Nanobody substitutions against a DUF3781 domain

The target is a DUF3781 domain-containing protein from a Hyphomicrobiales bacterium.

Target sequence: MDKQYLVIEDTKKLIAANFTNTEMGLVRIAKNLNLQEMDESEIVRHCHKIILSTPISKIKVRGKNYYLYSHEYLAVLTINRSSLGIITAKPYL

Starting nanobody, numbered sequentially along the chain: EVQLLESGGGLVQPGGSLRLSCAASGRLSSNDKMAWFRQAPGKERELVSEINPFGYADYADSVKGRFTISRDNSKNTLYLQMNSLKPEDTAVYYCNAKSMLIDRGDDYWGQGTLVTVSS

In silico complex, binder last:
């Protein structure tokens, strides 16, 4: 049923260029990562930094999502593969 | 309220160059994607180029290699450098700003600036 998906630098490049957010999603990300002092544009830029800094070996495909495991930012981004919408971010050790 | 004001249009010979500017006034969000559209007489408005808040640019096939989009967030200004202009580039060029937050519906347009490429 599921085909093996290869995550390559082009995949990360597409995510970095085309990811989207919602207002409610940014509120959730700010709460989960303790970023409530940041405004919307700062949180979006924080997400962009997480994406750029996550090596492709730490980008996992599970079902309909990419999971970006950022050691640098101590966070996991969950991104829908088809829309490139950021669903959530959670702390990660 | 956001107001977009284009400038830099004019009459130029084929092969010439023009640089369009779009100044934004009001509270333009740094999350906004910005774009240039154009509309020739009797034709539908078409996307020419767009640039996201992080500087990733995209171009219509008809202008690739000739046009360059850029933005200066410190000045809230969008630019379009148009080189190697052809008569088919003749159109009114419109500046556009649209939110990248997909649940927000803001969409702003300027009044346009005319570019005429003719001998």
């Amino acid at each position: 049923m599921d085909k093996q998906y290869l995550v390559i630098e082009d995949t990360k490049k597409l995510i970095a260029a085309n990811f989207t957010n919602t207002e409610m999603g940014l509120v959730r990300i700010a709460k989960n990562l303790n970023l409530q002092e940041m405004d919307e544009s700062e949180i979006v830029r924080h997400c962009h930094k997480i994406i750029l800094s996550t090596p492709i070996s730490k980008i996992k495909v599970r079902g309909k999502n990419y999971y970006l495991y950022s050691h640098e930012y101590l966070a996991v981004l969950t991104i829908n593969r088809s829309s490139l919408g950021i669903i959530t971010a959670k702390p990660y050790l | 309220e956001v107001q977009l004001l284009e400038s830099g249009g004019g009459l130029v010979q084929p092969g010439g160059s023009l640089r369009l500017s779009c100044a934004a006034s009001g509270r333009l969000s740094s999350n906004d994607k910005m774009a240039w559209f154009r509309q020739a007489p009797g034709k539908e408005r078409e996307l020419v180029s767009e640039i996201n808040p992080f500087g990733y640019a995209d171009y219509a096939d008809s202008v690739k290699g000739r046009f360059t989009i850029s933005r200066d967030n410190s000045k809230n200004t969008l630019y379009l450098q148009m080189n190697s202009l052809k008569p088919e580039d003749t159109a009114v060029y419109y500046c556009n700003a649209k939110s990248m937050l997909i649940d927000r519906g803001d969409d702003y347009w300027g009044q346009g600036t005319l570019v005429t490429v003719s001998s």

All structures and binding effects here were computed, and none was measured.

1. S30E/F54L was predicted to bind far worse than the starting nanobody, which served as the reference. In the reference, CDR1 Ser30 hydrogen-bonded to target Ser41, while CDR2 Phe54 lay against target Phe19, Val44, Arg45 and His48. The mutant could not be placed reliably. Leucine may cover that patch less well than a flat ring, but Glu30 could also have been responsible.

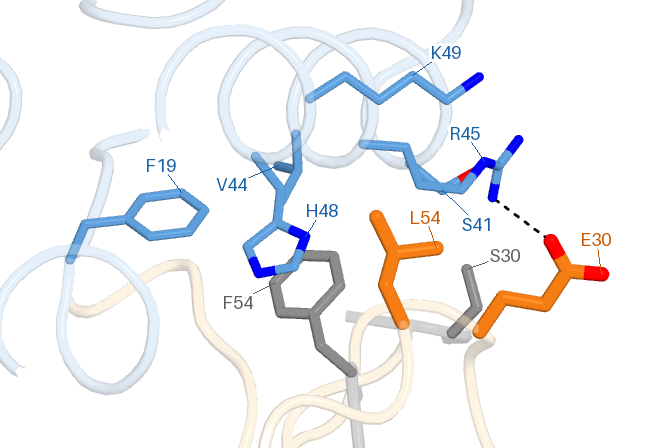
S30E/F54L near target Phe19, Ser41, Val44, Arg45 and His48, with old side chains gray, new ones orange and target residues blue. In every panel, a dashed line is a polar contact in that particular model; some don't hold up in repeat predictions, and the text doesn't count them.

2. N52F/F54P was expected to hurt greatly and yielded no dependable pose. CDR2 Asn52 had hydrogen-bonded to the backbone of target Ala17, which a phenylalanine side chain cannot do. Proline also removed the aromatic ring at 54 and may have distorted the loop.

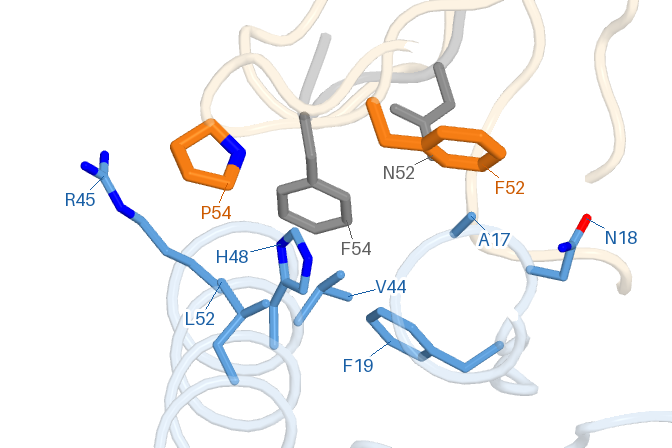
N52F/F54P beside target Ala17, Phe19, Val44 and His48.

3. S30V/N31G/D103Y was predicted to be strongly deleterious. It removed the Ser30 hydroxyl and the CDR1 Asn31 side chain, which had rested on target Ser41 and Val44. In CDR3, Asp103 had touched target Thr22 and Glu23 and bonded to the Glu23 backbone. With the mutant's placement uncertain, these effects could not be separated.

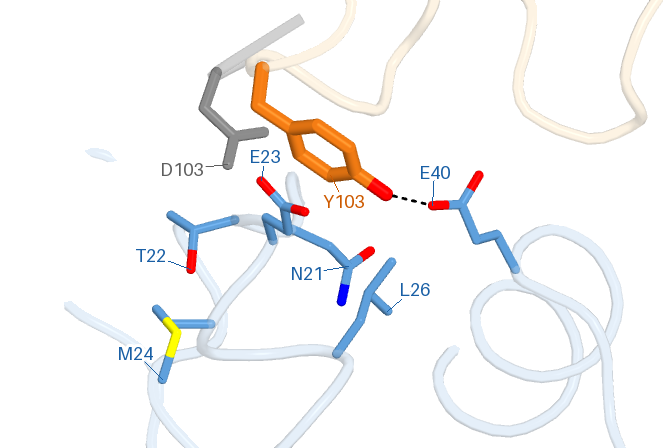
D103Y near target Thr22 and Glu23.

4. For P53R/F54M, much weaker binding was predicted, and no convincing complex emerged. CDR2 Pro53 had only grazed target Arg45, so an arginine there may have brought like charges together. Methionine, though hydrophobic, lacks the broad, rigid face of Phe54.

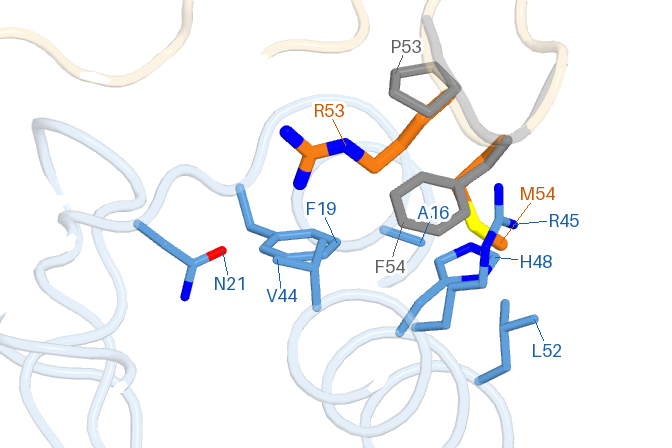
P53R/F54M overlaid on the reference pose, near target Phe19, Val44, Arg45 and His48.

5. F54H/L101R was predicted to be very harmful. CDR3 Leu101 had leaned on target Asn21 and Leu26, so two hydrophobic contact residues became polar at once. Burying polar groups is costly without suitable partners, although the model was too uncertain to confirm that explanation.

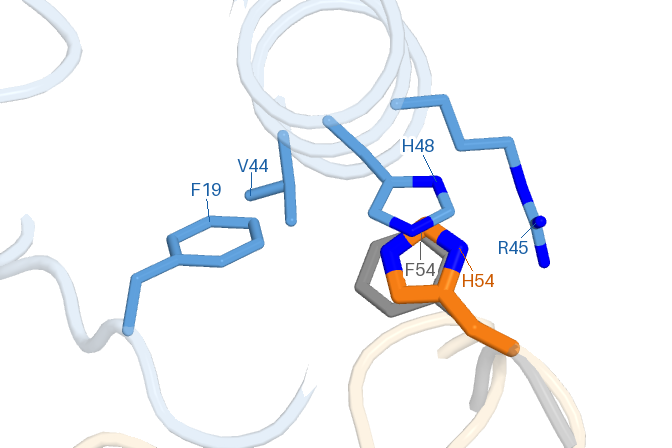
F54H overlaid on the reference pose, among target Phe19, Val44, Arg45 and His48.

6. N52W/F54Y/I102F was expected to weaken binding severely, and its position on the target was unresolved. All three side chains grew, and the Asn52 amide was lost. CDR3 Ile102 had sat against target Thr20 and Thr22, with a main-chain hydrogen bond to Asn21. Crowding at any of these sites was plausible.

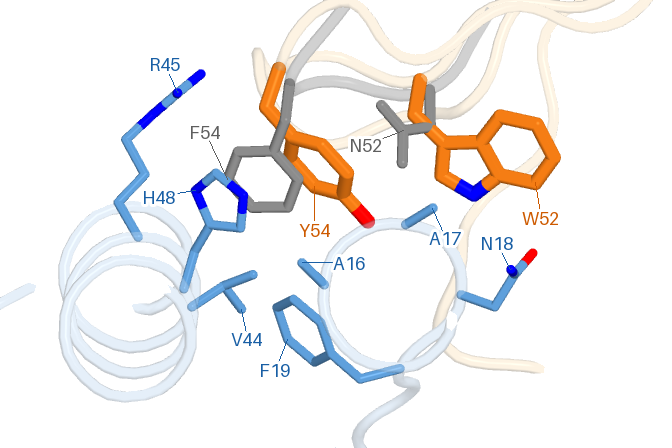
N52W/F54Y overlaid on the reference pose, near target Ala17, Phe19 and His48.

7. S30L/Y56F/D103P was predicted to bind worse. CDR2 Tyr56 had covered target Ala16, Ala17 and His48 and hydrogen-bonded to His48. The substitutions removed its hydroxyl and that of Ser30, while proline constrained the CDR3 backbone. No trustworthy pose showed which mattered.

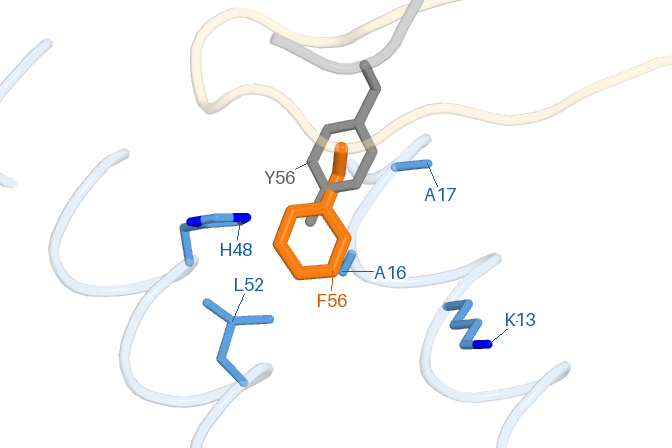
Y56F beside target Ala16, Ala17 and His48.

8. Y56I/R104T was also expected to hurt, and it lacked a reliable pose. Besides removing the Tyr56 ring, it replaced CDR3 Arg104, which had formed salt bridges with target Glu23 and Glu40. Threonine is short and uncharged and cannot reproduce that pairing.

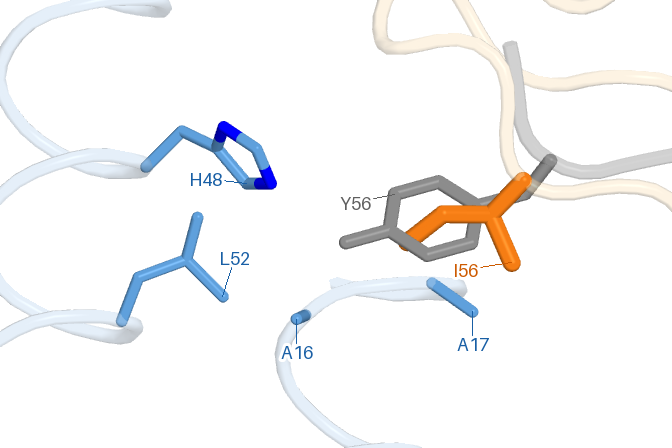
Y56I near target Ala16, Ala17, His48 and Leu52.

9. I102F alone was predicted to weaken binding, so the starting design remained the reference. The backbone bond to target Asn21 survived, but the side chain shifted from target Thr20 and Thr22 to Asn21 and Thr22. Neighboring binder Asp103 also stopped resting against target Glu23. The ring apparently fitted this target loop less well than compact isoleucine.

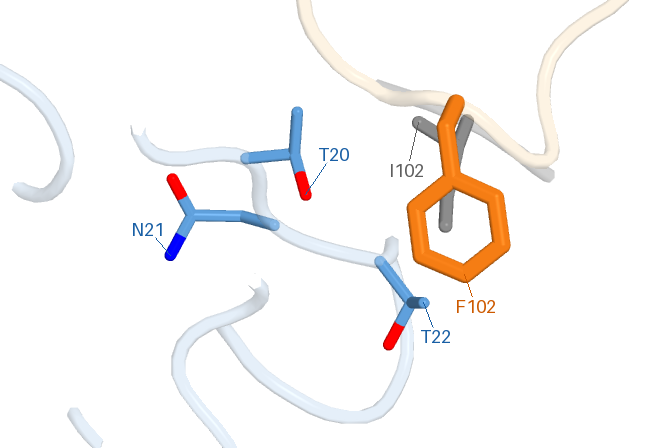
I102F against target Thr20, Asn21 and Thr22.

10. D58N/L101I was predicted to strengthen binding and became the reference. CDR2 Asp58 had made no lasting contact, whereas Asn58 hydrogen-bonded to target Asn18. Ile101 reached target Thr22, Glu23, Leu26 and Glu40, a wider patch than leucine had covered. Binder Asn52 gained a bond to the target Ala16 backbone, and binder Met100 gained contact with target Phe19 and a main-chain bond to Asn21, although Tyr56 lost its bond to target His48. Branching nearer the backbone may have seated CDR3 better, but neither substitution was tested alone.

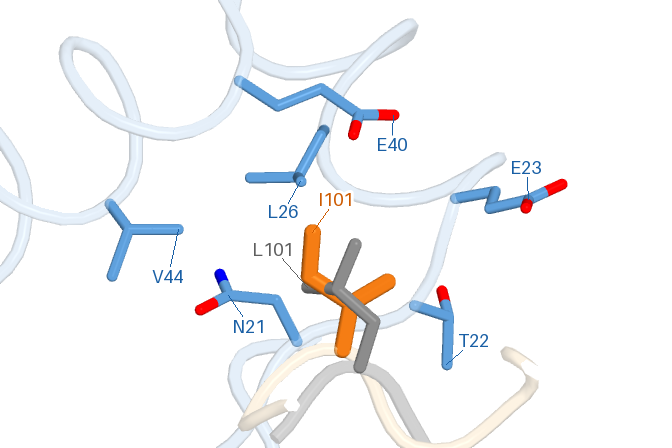
L101I among target Asn21, Thr22, Glu23, Leu26 and Glu40.

11. D106E was predicted to be neutral and was not kept. Neither acid made a persistent target contact from this CDR3 position, consistent with an extra methylene making little difference.

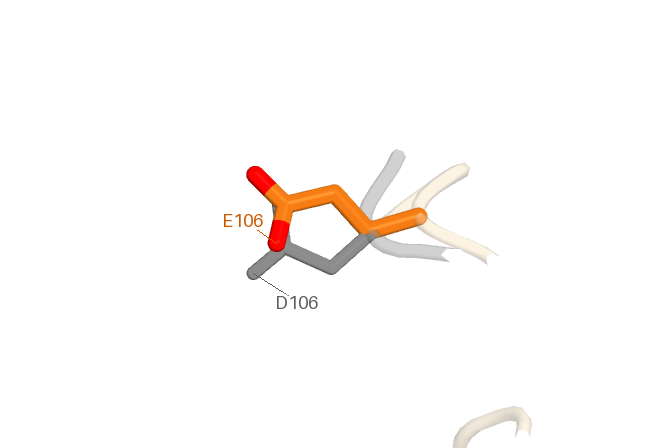
D106E, with no target residue close enough to draw.

12. N58H/M100Q/D103S was predicted to be harmless but no improvement, leaving the reference unchanged. His58 lost the bond to target Asn18, which binder Lys33 now engaged. Gln100 gave up contact with target Phe19 and Val44 but kept the backbone bond to Asn21. Ser103 removed a negative charge beside target Glu23 and hydrogen-bonded to it, and Tyr56 regained its bond to target His48. Gains and losses may have cancelled.

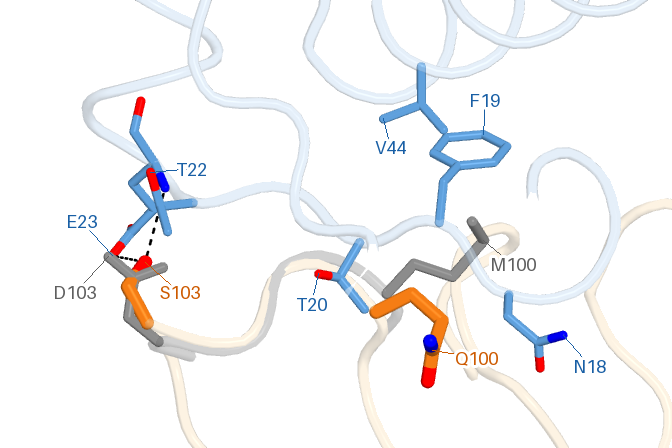
M100Q/D103S near target Phe19, Thr22, Glu23 and Val44.

13. I102F/D103S/R104G was predicted to be deleterious. Phe102 lost contact with target Thr22, Ser103 made no hydrogen bond to target Glu23, and Gly104 abandoned both salt bridges. Small gains elsewhere did not compensate. Because I102F had already been unfavorable alone, the decline could not simply be assigned to losing arginine.

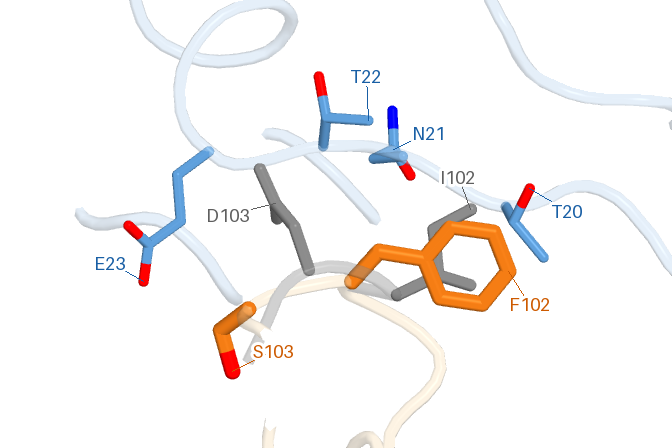
I102F/D103S beside target Thr20, Asn21, Thr22 and Glu23.

14. D32F was expected to help and was carried into the reference. Neither residue at this CDR1 position touched the target consistently, and the bond from binder Ser30 to target Ser41 disappeared. The contacts did not explain the gain, though an effect on the nanobody's own loop shape was possible.

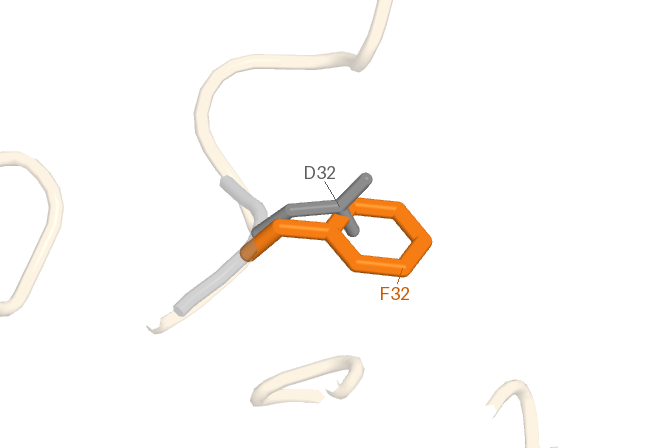
D32F, with no target residue within drawing range.

15. G55D/M100I/D106E was predicted to be beneficial, and all three substitutions joined the reference. CDR2 Asp55 and CDR3 Glu106 made no stable target contacts. Ile100 lost methionine's contact with target Phe19 but preserved the backbone bond to Asn21. Bonds from Ser30 to target Ser41 and from Tyr56 to target His48 returned, and Asn52 settled against target Ala17. The benefit may have been indirect, and it could not be credited to one substitution.

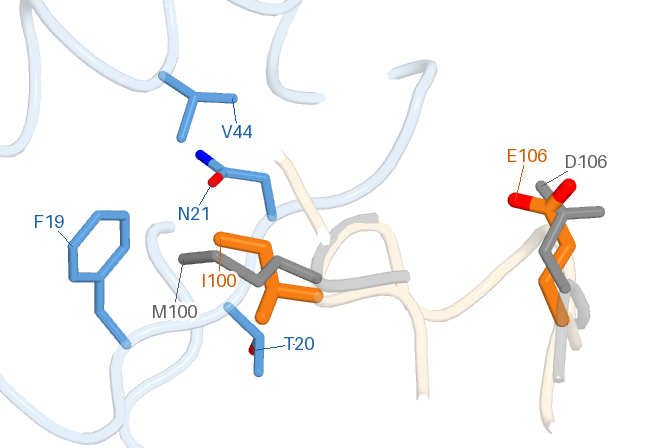
M100I/D106E, with target Phe19, Thr20, Asn21 and Val44.

16. I100G/I101L/R104G was predicted to bind far worse. Gly100 lost the backbone bond to target Asn21, Leu101 no longer reached target Thr22 or Glu40, and Gly104 formed no salt bridges. Hydrogen bonds from CDR1 to target Ser41 and from Asn52 to target Ala16 also vanished. Two glycines may have loosened CDR3 enough to disturb the wider interface.

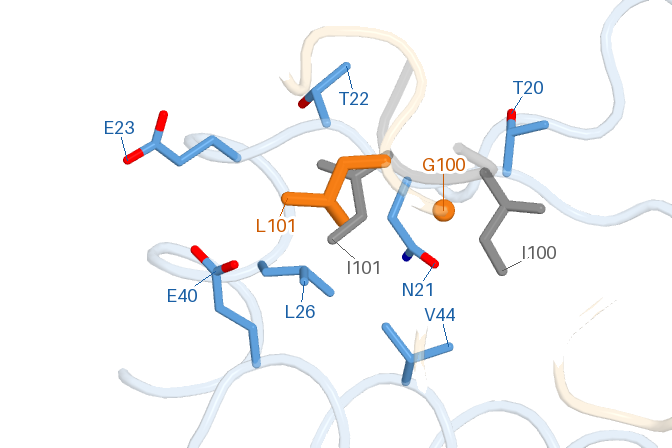
I100G/I101L near target Asn21, Thr22, Leu26 and Glu40.

17. Y56G was predicted to be neutral and was not adopted. All of the tyrosine's contacts disappeared, as did the bond from Asn52 to target Ala16. Meanwhile, the backbones of binder Ser30 and Pro53 bonded to target Arg45, and Asn31 touched target Val44. These new contacts may have compensated, showing that a residue with many contacts can still be dispensable.

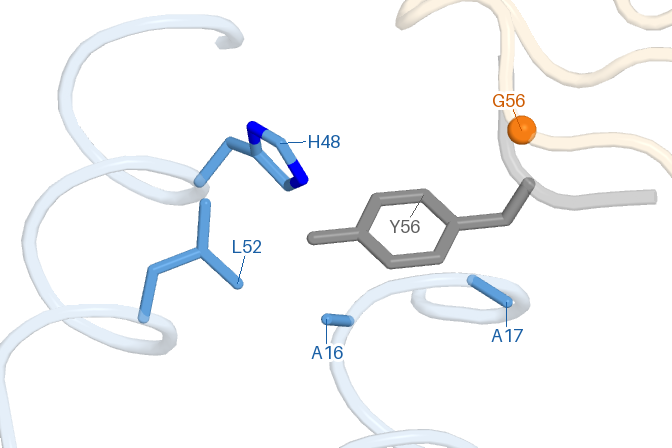
Y56G near target Ala16, Ala17, His48 and Leu52.

18. F54Y on its own was expected to hurt greatly. Tyr54 stayed against target Phe19 and His48 and hydrogen-bonded to the Arg45 backbone, but it lost the close packing with Val44 and Arg45. Accommodating the hydroxyl probably displaced the ring, at a cost the new bond did not repay.

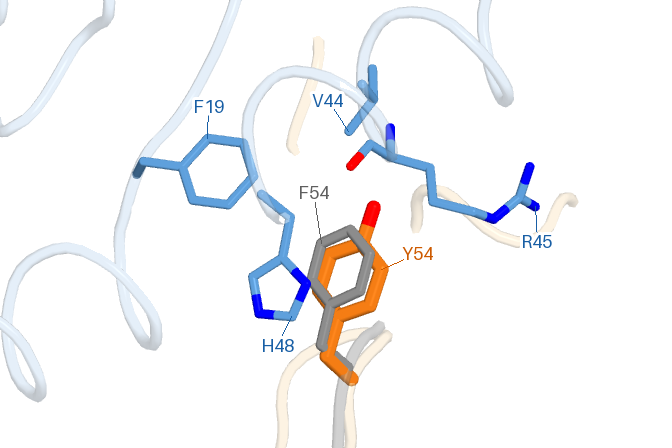
F54Y among target Phe19, Val44, Arg45 and His48.

19. F32I/D55G/I101L was predicted to be harmful and was discarded. Positions 32 and 55 still made no lasting target contact, while Leu101 retained only target Asn21 and Leu26. Binder Asn31, Asn52 and Tyr56 each lost a hydrogen bond, although binder Glu50 gained one to target Asn18. The narrower contact patch was consistent with a preference for isoleucine at 101, without isolating it.

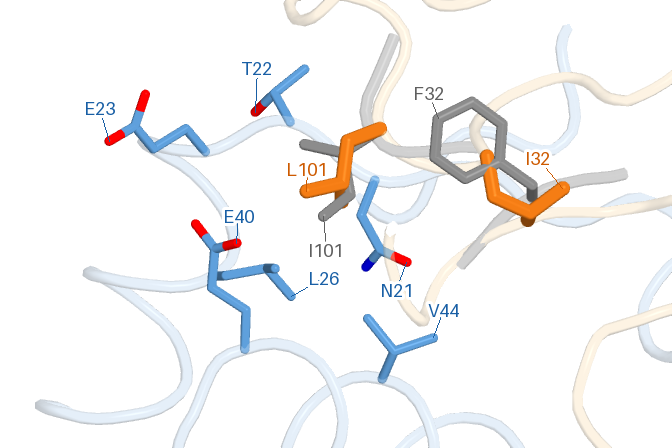
F32I/I101L, with target Asn21, Thr22, Glu23, Leu26 and Glu40.

The best design was mutant 15, carrying D32F/G55D/D58N/M100I/L101I/D106E. It had a confidently modelled interface and was predicted to bind far better than the start.

Final sequence: EVQLLESGGGLVQPGGSLRLSCAASGRLSSNFKMAWFRQAPGKERELVSEINPFDYANYADSVKGRFTISRDNSKNTLYLQMNSLKPEDTAVYYCNAKSIIIDRGEDYWGQGTLVTVSS

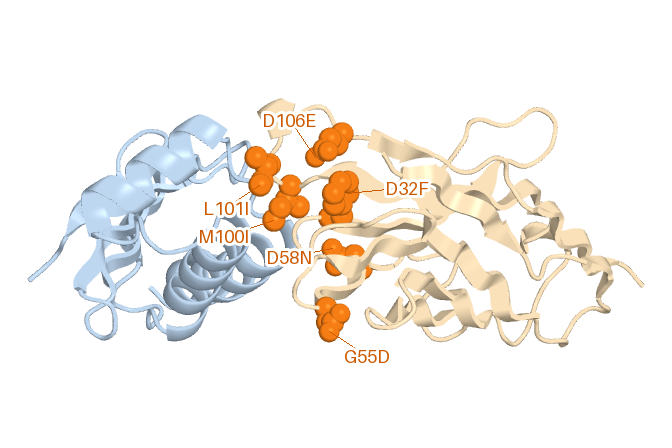
The final complex, with the target pale blue, the binder pale orange and side chains that differ from the start as orange spheres.

For this target, the predictions favored phenylalanine at binder position 54, against target Phe19, Val44, Arg45 and His48. Every mutant that replaced it fared far worse, although only tyrosine was tested alone. They also favored compact, branched hydrophobic residues at binder 100–102, with main-chain bonds from 100 and 102 to target Asn21 and with Ile101 reaching target Leu26 and Glu40. Binder Arg104 complemented target Glu23 and Glu40, and it was lost only in combinations that fared worse.

Around this core, the favored design kept small polar residues at binder 30 and 31 for target Ser41, and Asn52 for the target Ala16 and Ala17 backbone. Phenylalanine was preferred to aspartate at binder 32 despite making no steady contact, while Tyr56 and Asp103 appeared replaceable in some settings. The predictions argued against a hydroxyl on the ring at 54, phenylalanine at 102 and, less conclusively, glycines at 100 and 104.